# Shaping a minibinder for a YdhG-like protein

How does a binder cover exposed aromatic and aliphatic side chains while accommodating the charges around them? That is the problem posed by this site on a YdhG-like domain-containing protein from a Xanthomonadales bacterium. All structures and outcomes here are computed predictions, unverified by measurement.

Target sequence: MSTKIDRVDAYIASAADYARPLLLKLRDWVHDAAPEIEEDIKWGMPAFMHKGIVANMAAFKKHVSFGFWKGQLMKDPAGLFDNPRRTQITAFKLRTLDDLPAREVFAAYLREAIELNERGVKLPVANKNPEREVAIPEDLSAALKNSPDARSVFESLSYTHRKEYVDWLNEAKRDATRTRRLETAIEWISQGKPRNWKYNKR

Starting binder, 80 residues: NLAEEEEDEMESEFPWARMELDSQGYRLKKVRLFKKKRLLKVIFKKGDGKPVVPLKGLGAEELFEKLKKKFPKAEYEVFN

A model of the two together, with the target as the first chain:
């Protein structure tokens, strides 16, 4: 029996005109590189299975994405991954056939992903939350309340940038240092600046 | 066009993030819309863990309203 299933056929047939050739090519490349692969639908999207999820693809309004389930464990020697969150799934973003990597590169990536499943390599249980709330010290919270523009900017910062400010304040050993850092933090936050200007100790 | 790129990226980021977090047992808890910044912060929860997924783009209000319909049990907050 074919490893291609009707539900994936239907998904591709209902996709937008621009996306259908991309989805068809990706599907063919997957089966060519991995004859053992099986198909499923997971979360409403085509999934490629071998001892668990290997990859997913999906069509959106203006691009197709192809993502590897264990992408964070992959080497990415060609620098193809475009994942701003740096999470477990890493995807190619495709608008036209010209955006595809070389077929051999895609096949190598797919075989790597399959080998991770073959070996039973598991994602870290402590896969860090892609975004966490940072515990805001009382003095920072009060200063932000008194500076509404800074509060708005701070709330819109990434977890990493918020954490950098909080850690910088908490590293202060003396009250005077902490007070100066707090004033500086409010000023920089109000300007949209991240704290990520690491002091070079070299 | 930068506005179209931001909307396009936003459309795909949430489904991918949800797949990852759902597979780990996290559930959608709260969504915060920052209208002037065109930013959503989507908050998931499992025990003490509260991962936050930031989604920025012109489609932020539209996505916020779609999420309210699809996940009515979550909390929704709007900021200017």
């Amino acid at each position: 029996m074919s490893t291609k299933i009707d539900r994936v056929d239907a998904y591709i047939a209902s996709a937008a005109d621009y996306a259908r050739p991309l989805l068809l090519k990706l599907r063919d490349w997957v089966h060519d590189a991995a004859p053992e692969i099986e198909e499923d639908i997971k979360w409403g999207m085509p999934a490629f299975m071998h001892k668990g999820i290997v990859a997913n693809m999906a069509a959106f309004k203006k691009h197709v994405s192809f993502g590897f389930w264990k992408g964070q464990l992959m080497k990415d020697p060609a620098g193809l991954f475009d994942n701003p969150r740096r999470t477990q799934i890493t995807a190619f973003k495709l608008r036209t056939l010209d955006d595809l990597p070389a077929r051999e590169v895609f096949a190598a990536y797919l075989r790597e992903a399959i080998e991770l499943n073959e070996r039973g390599v598991k994602l870290p249980v402590a896969n860090k939350n892609p975004e966490r709330e940072v515990a805001i010290p009382e003095d920072l919270s009060a200063a932000l309340k008194n500076s509404p523009d800074a509060r708005s900017v701070f709330e819109s910062l990434s977890y990493t940038h918020r954490k950098e400010y909080v850690d910088w304040l908490n590293e202060a050993k003396r009250d005077a240092t902490r007070t100066r850092r707090l004033e500086t933090a409010i000023e920089w936050i109000s300007q949209g600046k991240p704290r990520n200007w690491k002091y070079n100790k070299r | 066009n930068l506005a179209e790129e931001e909307e396009d990226e936003m459309e795909s980021e949430f489904p991918w993030a949800r797949m990852e977090l759902d597979s780990q047992g996290y559930r959608l808890k709260k969504v915060r819309l920052f209208k002037k910044k065109r930013l959503l912060k989507v908050i998931f929860k499992k025990g003490d863990g509260k991962p936050v997924v930031p989604l920025k783009g012109l489609g932020a209000e539209e996505l916020f309203e779609k999420l309210k319909k699809k996940f009515p049990k979550a909390e929704y907050e709007v900021f200017n």

The binder lays its first helix across the target's Phe60, Met45, Trp43, Trp69 and Ile89, while its strands meet a polar surface around the target's Glu131 and Glu155. Every mutation is in the binder. Each variant is made from, and compared with, the current lead, meaning the best design so far.

## 1. Asparagine in place of Lys50

Lys50 sits in a loop and grazes the target's Asn129, Glu131, Arg132 and Glu133. With asparagine there, the binder is predicted to hold on far more loosely than the starting design does. No reliable bound structure emerges, but losing a positive charge near two glutamates may be the cause.

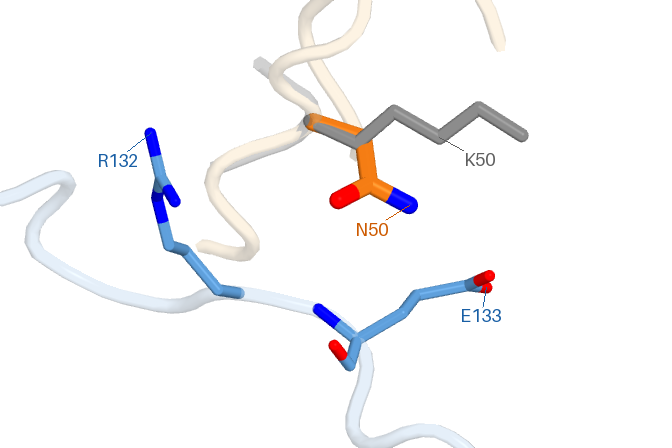
Asparagine (orange) in place of Lys50 (gray), overlaid on the earlier pose, with target Arg132 and Glu133 (blue). The close-ups each come from a single predicted structure, whose polar contacts are dashed; the text counts only contacts that most of the models share.

## 2. Arginine in place of Lys50

The same lightly touching lysine now becomes arginine. The predicted verdict is essentially unchanged binding, so the lead keeps its lysine. Arginine only brushes the target's Glu131. Together, these two variants suggest that positive charge matters here more than the group carrying it.

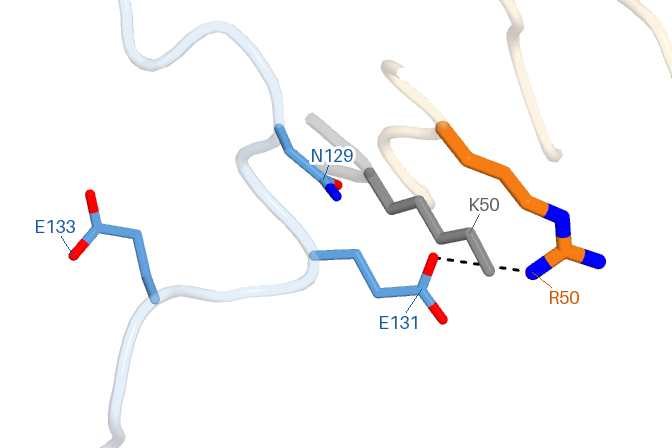
Arginine in place of Lys50, with target Asn129, Glu131 and Glu133.

## 3. Aspartate in place of Glu5, asparagine in place of Ser12

In the first helix, Glu5 skims the target's Lys93 and Arg95, while Ser12 rests against the target's Phe60 and hydrogen-bonds to its His63. Predicted affinity for this variant drops steeply, and its position on the target is uncertain. Asparagine may crowd the serine's space, and aspartate suits helices less well than glutamate, but the two effects cannot be separated.

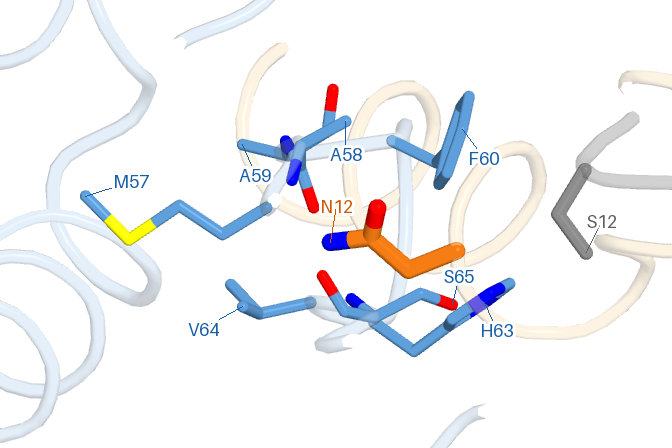
Asparagine in place of Ser12, overlaid on the earlier pose, with target Phe60, His63 and Ser65.

## 4. Histidine in place of Tyr26

Tyr26, in a loop, makes only glancing contact with the target's Asn129. The computed effect of histidine on binding is a large reduction. The variant has no dependable pose, and the tyrosine's faint contact does not explain the loss.

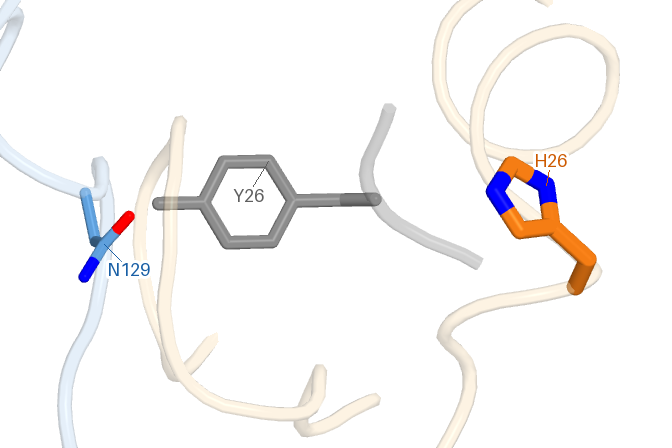
Histidine in place of Tyr26, overlaid on the earlier pose, with target Asn129.

## 5. Methionine in place of Glu20, tyrosine in place of Lys41

Glu20, in the first helix, lies against and hydrogen-bonds to the target loop of Thr87, Gln88 and Ile89. Lys41, on the second strand, touches the target's Ser156 and hydrogen-bonds to its Glu155 backbone, close to its like-charged Arg162. Once both mutations are in, affinity is expected to be far lower. No convincing complex results. Disrupted hydrogen bonding at either position could be responsible.

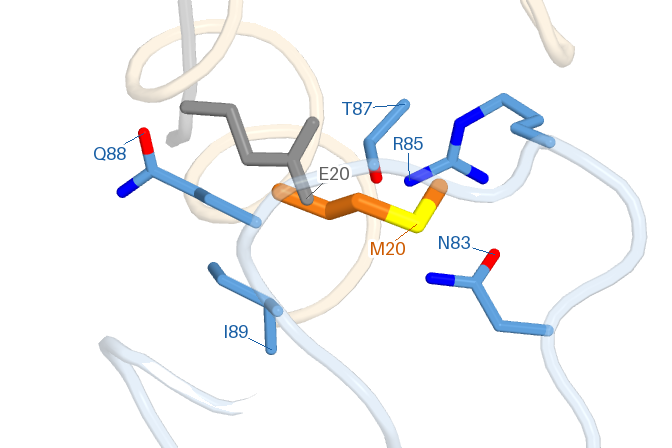
Methionine in place of Glu20, overlaid on the earlier pose, with target Thr87, Gln88 and Ile89.

## 6. Alanine in place of Pro15

Pro15 lies within the first helix, against the target's Phe60. After the change to alanine, the modelled binder holds on far more tightly, and this variant becomes the current lead.

Alanine keeps the Phe60 contact. Along the helix, Asp8 now touches the target's Lys61, Glu13 forms a salt bridge with its Arg86, and Trp16 hydrogen-bonds to its Ser65. Elsewhere, the binder's Pro51 leaves the target's Pro130. Proline lacks the backbone amide hydrogen that a helix uses for bonding, so alanine probably allows a more regular helix that seats better.

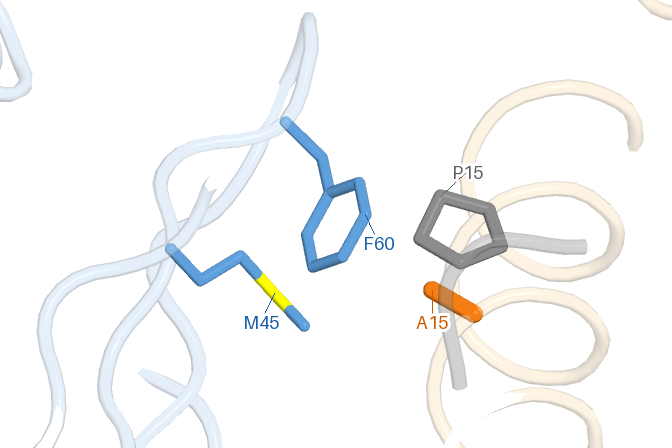
Alanine in place of Pro15, with target Met45 and Phe60.

## 7. Aspartate in place of Glu11

Glu11, one helical turn from Ala15, also leans on the target's Phe60. The computed verdict on aspartate is much the same binding, and the lead stands. The shorter side chain keeps its charge but scarcely reaches the ring, suggesting that this contact contributes little.

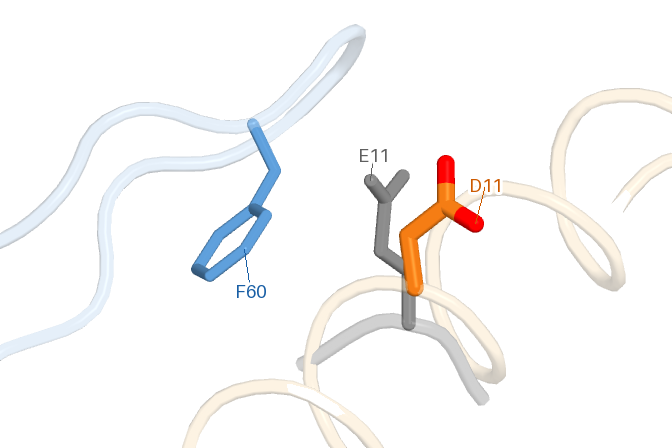
Aspartate in place of Glu11, with target Phe60.

## 8. Alanine in place of Ser12

In the current lead, Ser12 sits against the target's Phe60. Predicted affinity for the alanine variant goes down. The Phe60 contact survives, but the binder's Glu20 and Arg32 lose their packing against the target's Thr87 and Glu155, respectively. Serine's hydroxyl may be useful, although its original hydrogen bond to the target's His63 is not evident in this lead.

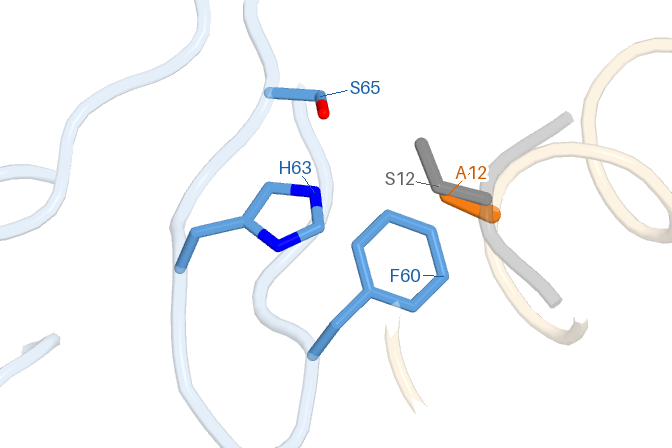
Alanine in place of Ser12, with target Phe60, His63 and Ser65.

## 9. Lysine in place of Ser12, asparagine in place of Glu13

Ser12 meets the target's Phe60, and its neighbour Glu13 pairs with the target's Arg86. Judged against the current lead, the modelled effect is a large reduction in binding.

Lysine touches the target's Phe60 and Ser65 and forms a salt bridge with its Asp82, while asparagine finds no lasting partner. The binder's Trp16 loses contact with the target's Ser65 and Ala91. The long lysine may displace the tryptophan, or the missing Arg86 pairing may matter more. A new salt bridge does not guarantee a net gain.

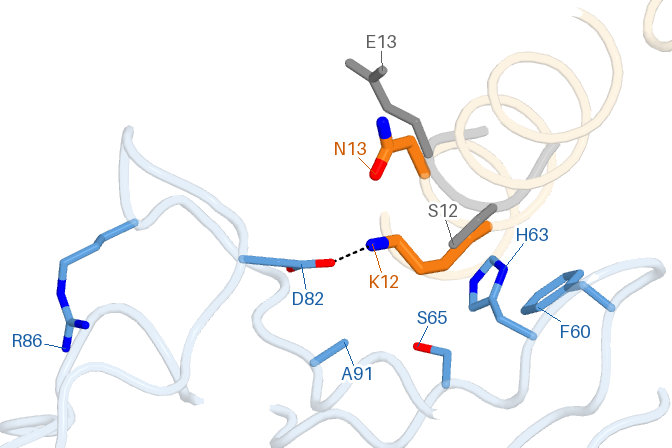
Lysine in place of Ser12 and asparagine in place of Glu13, with target Phe60, Ser65, Asp82 and Arg86.

## 10. Glutamine in place of Glu62

Glu62, in the second helix, has no persistent contact with the target. With glutamine in the sequence, affinity is expected to be about the same, and the mutation is not kept. Glutamine also stays clear of the target, which probably explains why removing the charge matters little.

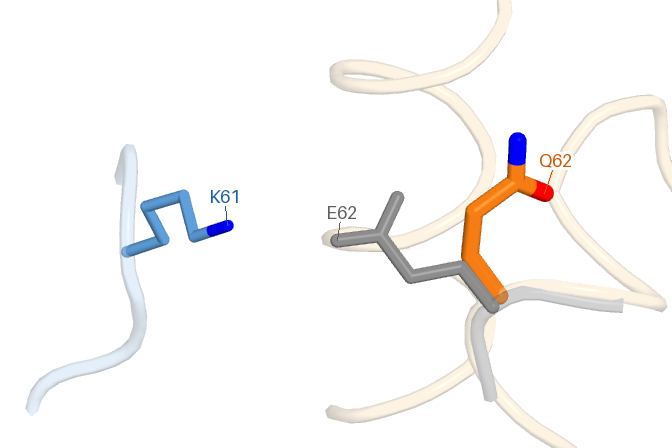
Glutamine in place of Glu62, with target Lys61.

## 11. Serine in place of Glu20, glutamate in place of Asp22

Late in the first helix, Glu20 contacts the target's Thr87 and Gln88, hydrogen-bonding to the latter's backbone. Asp22 touches and hydrogen-bonds to the target's Trp43. After both mutations, the binder is predicted to hold on more loosely than the current lead.

Glutamate preserves the Trp43 interactions, whereas serine touches only the target's Ile89 and makes no hydrogen bond to the loop. Lost reach at position 20 is a plausible cause, though neither mutation is tested alone.

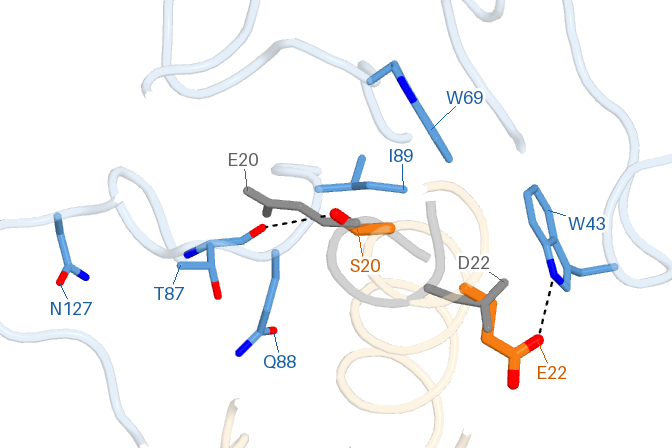
Serine in place of Glu20 and glutamate in place of Asp22, with target Trp43, Thr87, Gln88 and Ile89.

## 12. Aspartate in place of Glu11, arginine in place of Lys50

Glu11 rests on the target's Phe60. In this lead, Lys50 lies against the target's Glu133, and their backbones share a hydrogen bond. The predicted verdict on the pair is improved binding, and both join Ala15 in the new lead.

Aspartate just grazes Phe60, and arginine touches Glu133 without the backbone bond. The binder's Trp16 and Ala17 gain contacts with the target's Arg86, so the helix may settle more favorably. Each mutation is neutral alone, although arginine's solo test has Pro15 present, and neither can take sole credit.

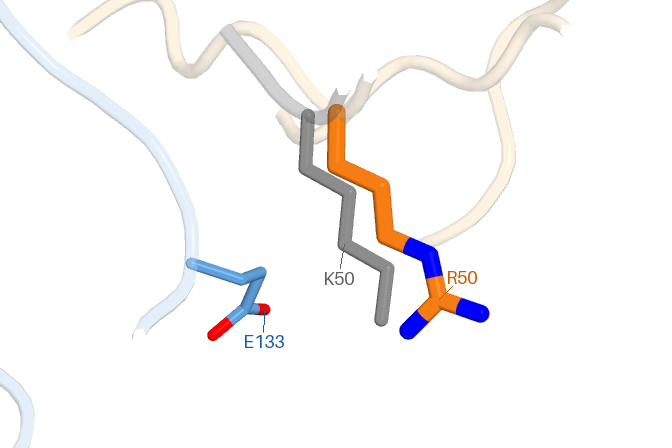
Arginine in place of Lys50, with target Glu133.

## 13. Valine in place of both Met19 and Phe34

Met19 reaches from the first helix to the target's Trp43, Met45, Asn56, Trp69 and Ile89. Phe34, on the first strand, covers the target's Glu155 and Ser156. Predicted affinity for this variant falls.

Val19 retains the hydrophobic partners but misses Asn56, and Val34 makes no stable contact. Valine may be too short at either position, and its branched shape is also less suited to a helix than methionine's.

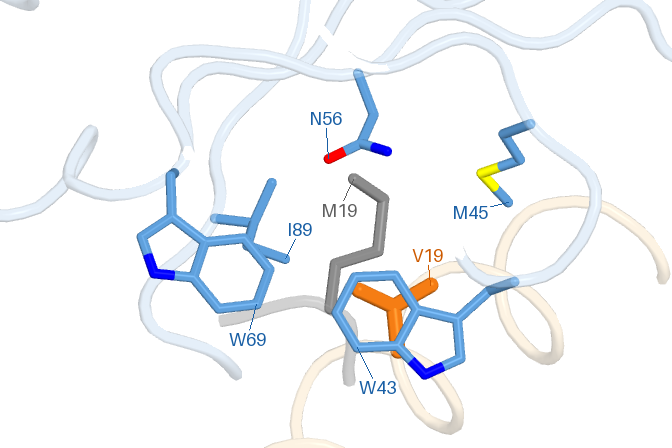
Valine in place of Met19, with target Trp43, Met45, Asn56, Trp69 and Ile89.

## 14. Lysine in place of Arg18

Arg18, in the first helix, lightly brushes the target's Trp43. The computed effect of lysine is a large reduction in binding. Lysine keeps the charge but has no steady partner, and the binder's Glu13 and Trp16 lose packing against the target's Arg86 and Phe66, respectively. These modest changes do not readily explain so large a loss.

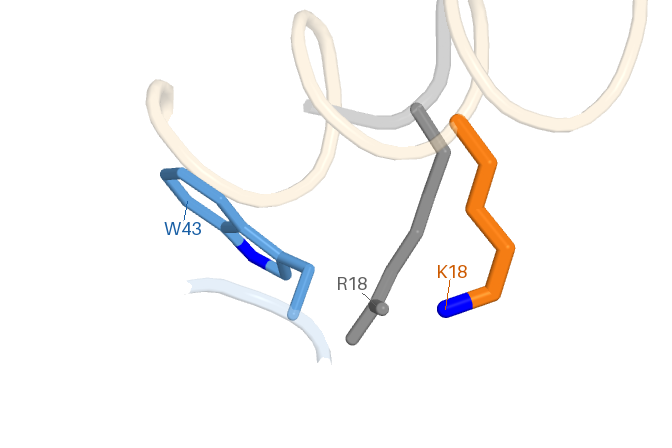
Lysine in place of Arg18, with target Trp43.

## 15. Phenylalanine in place of Lys41

In the current lead, Lys41 forms a salt bridge with the target's Glu131 and hydrogen-bonds to the backbone of its Glu155, Ser156 and Leu157. Once phenylalanine is in, affinity is expected to be far lower. The binder shifts, and the ring merely skims the target's Gly192. Lysine's ammonium group probably anchors the strand among these oxygen atoms, a job an aromatic ring cannot do.

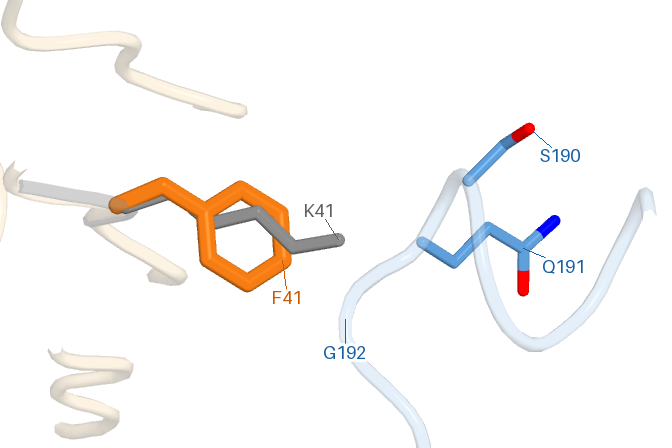
Phenylalanine in place of Lys41, with the earlier binder overlaid on the new pose beside target Ser190, Gln191 and Gly192.

## What this target wants from a binder

The best design is variant 12, predicted to bind far better than the start. It carries aspartate in place of Glu11, alanine in place of Pro15 and arginine in place of Lys50.

Final binder: NLAEEEEDEMDSEFAWARMELDSQGYRLKKVRLFKKKRLLKVIFKKGDGRPVVPLKGLGAEELFEKLKKKFPKAEYEVFN

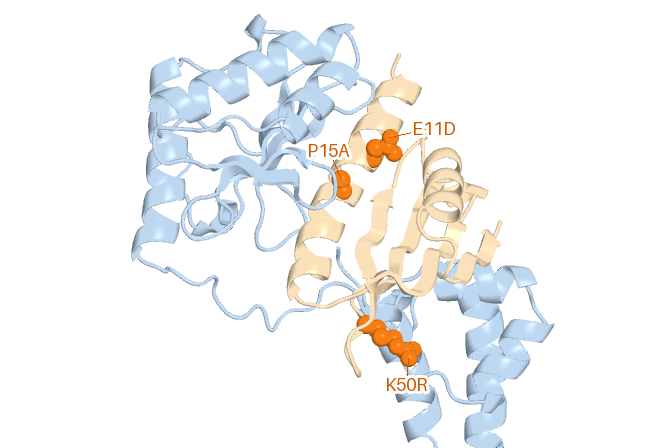
The final complex, with the target pale blue, the binder pale orange and its Asp11, Ala15 and Arg50 side chains as orange spheres.

The predictions most clearly favor alanine over proline at binder position 15, with a small, polar serine at 12, both facing the target's Phe60. The binder's large Trp16 and Met19 carry the hydrophobic packing. Acidic side chains at 4, 9 and 13 pair with the target's Lys62, Lys93 and Arg86, while those at 8, 20 and 22 supply hydrogen bonds.

On the polar surface, the predictions favor lysine at binder position 41 and a positive side chain at 50, near the target's Glu131 and Glu133. They argue against an aromatic ring at 41 and, less certainly because the mutations come in pairs, against bulk at 12 or shorter side chains at 19, 20 and 34. They also favor keeping the binder's Arg18 and Tyr26, where even similar replacements fare badly despite sparse contact with the target.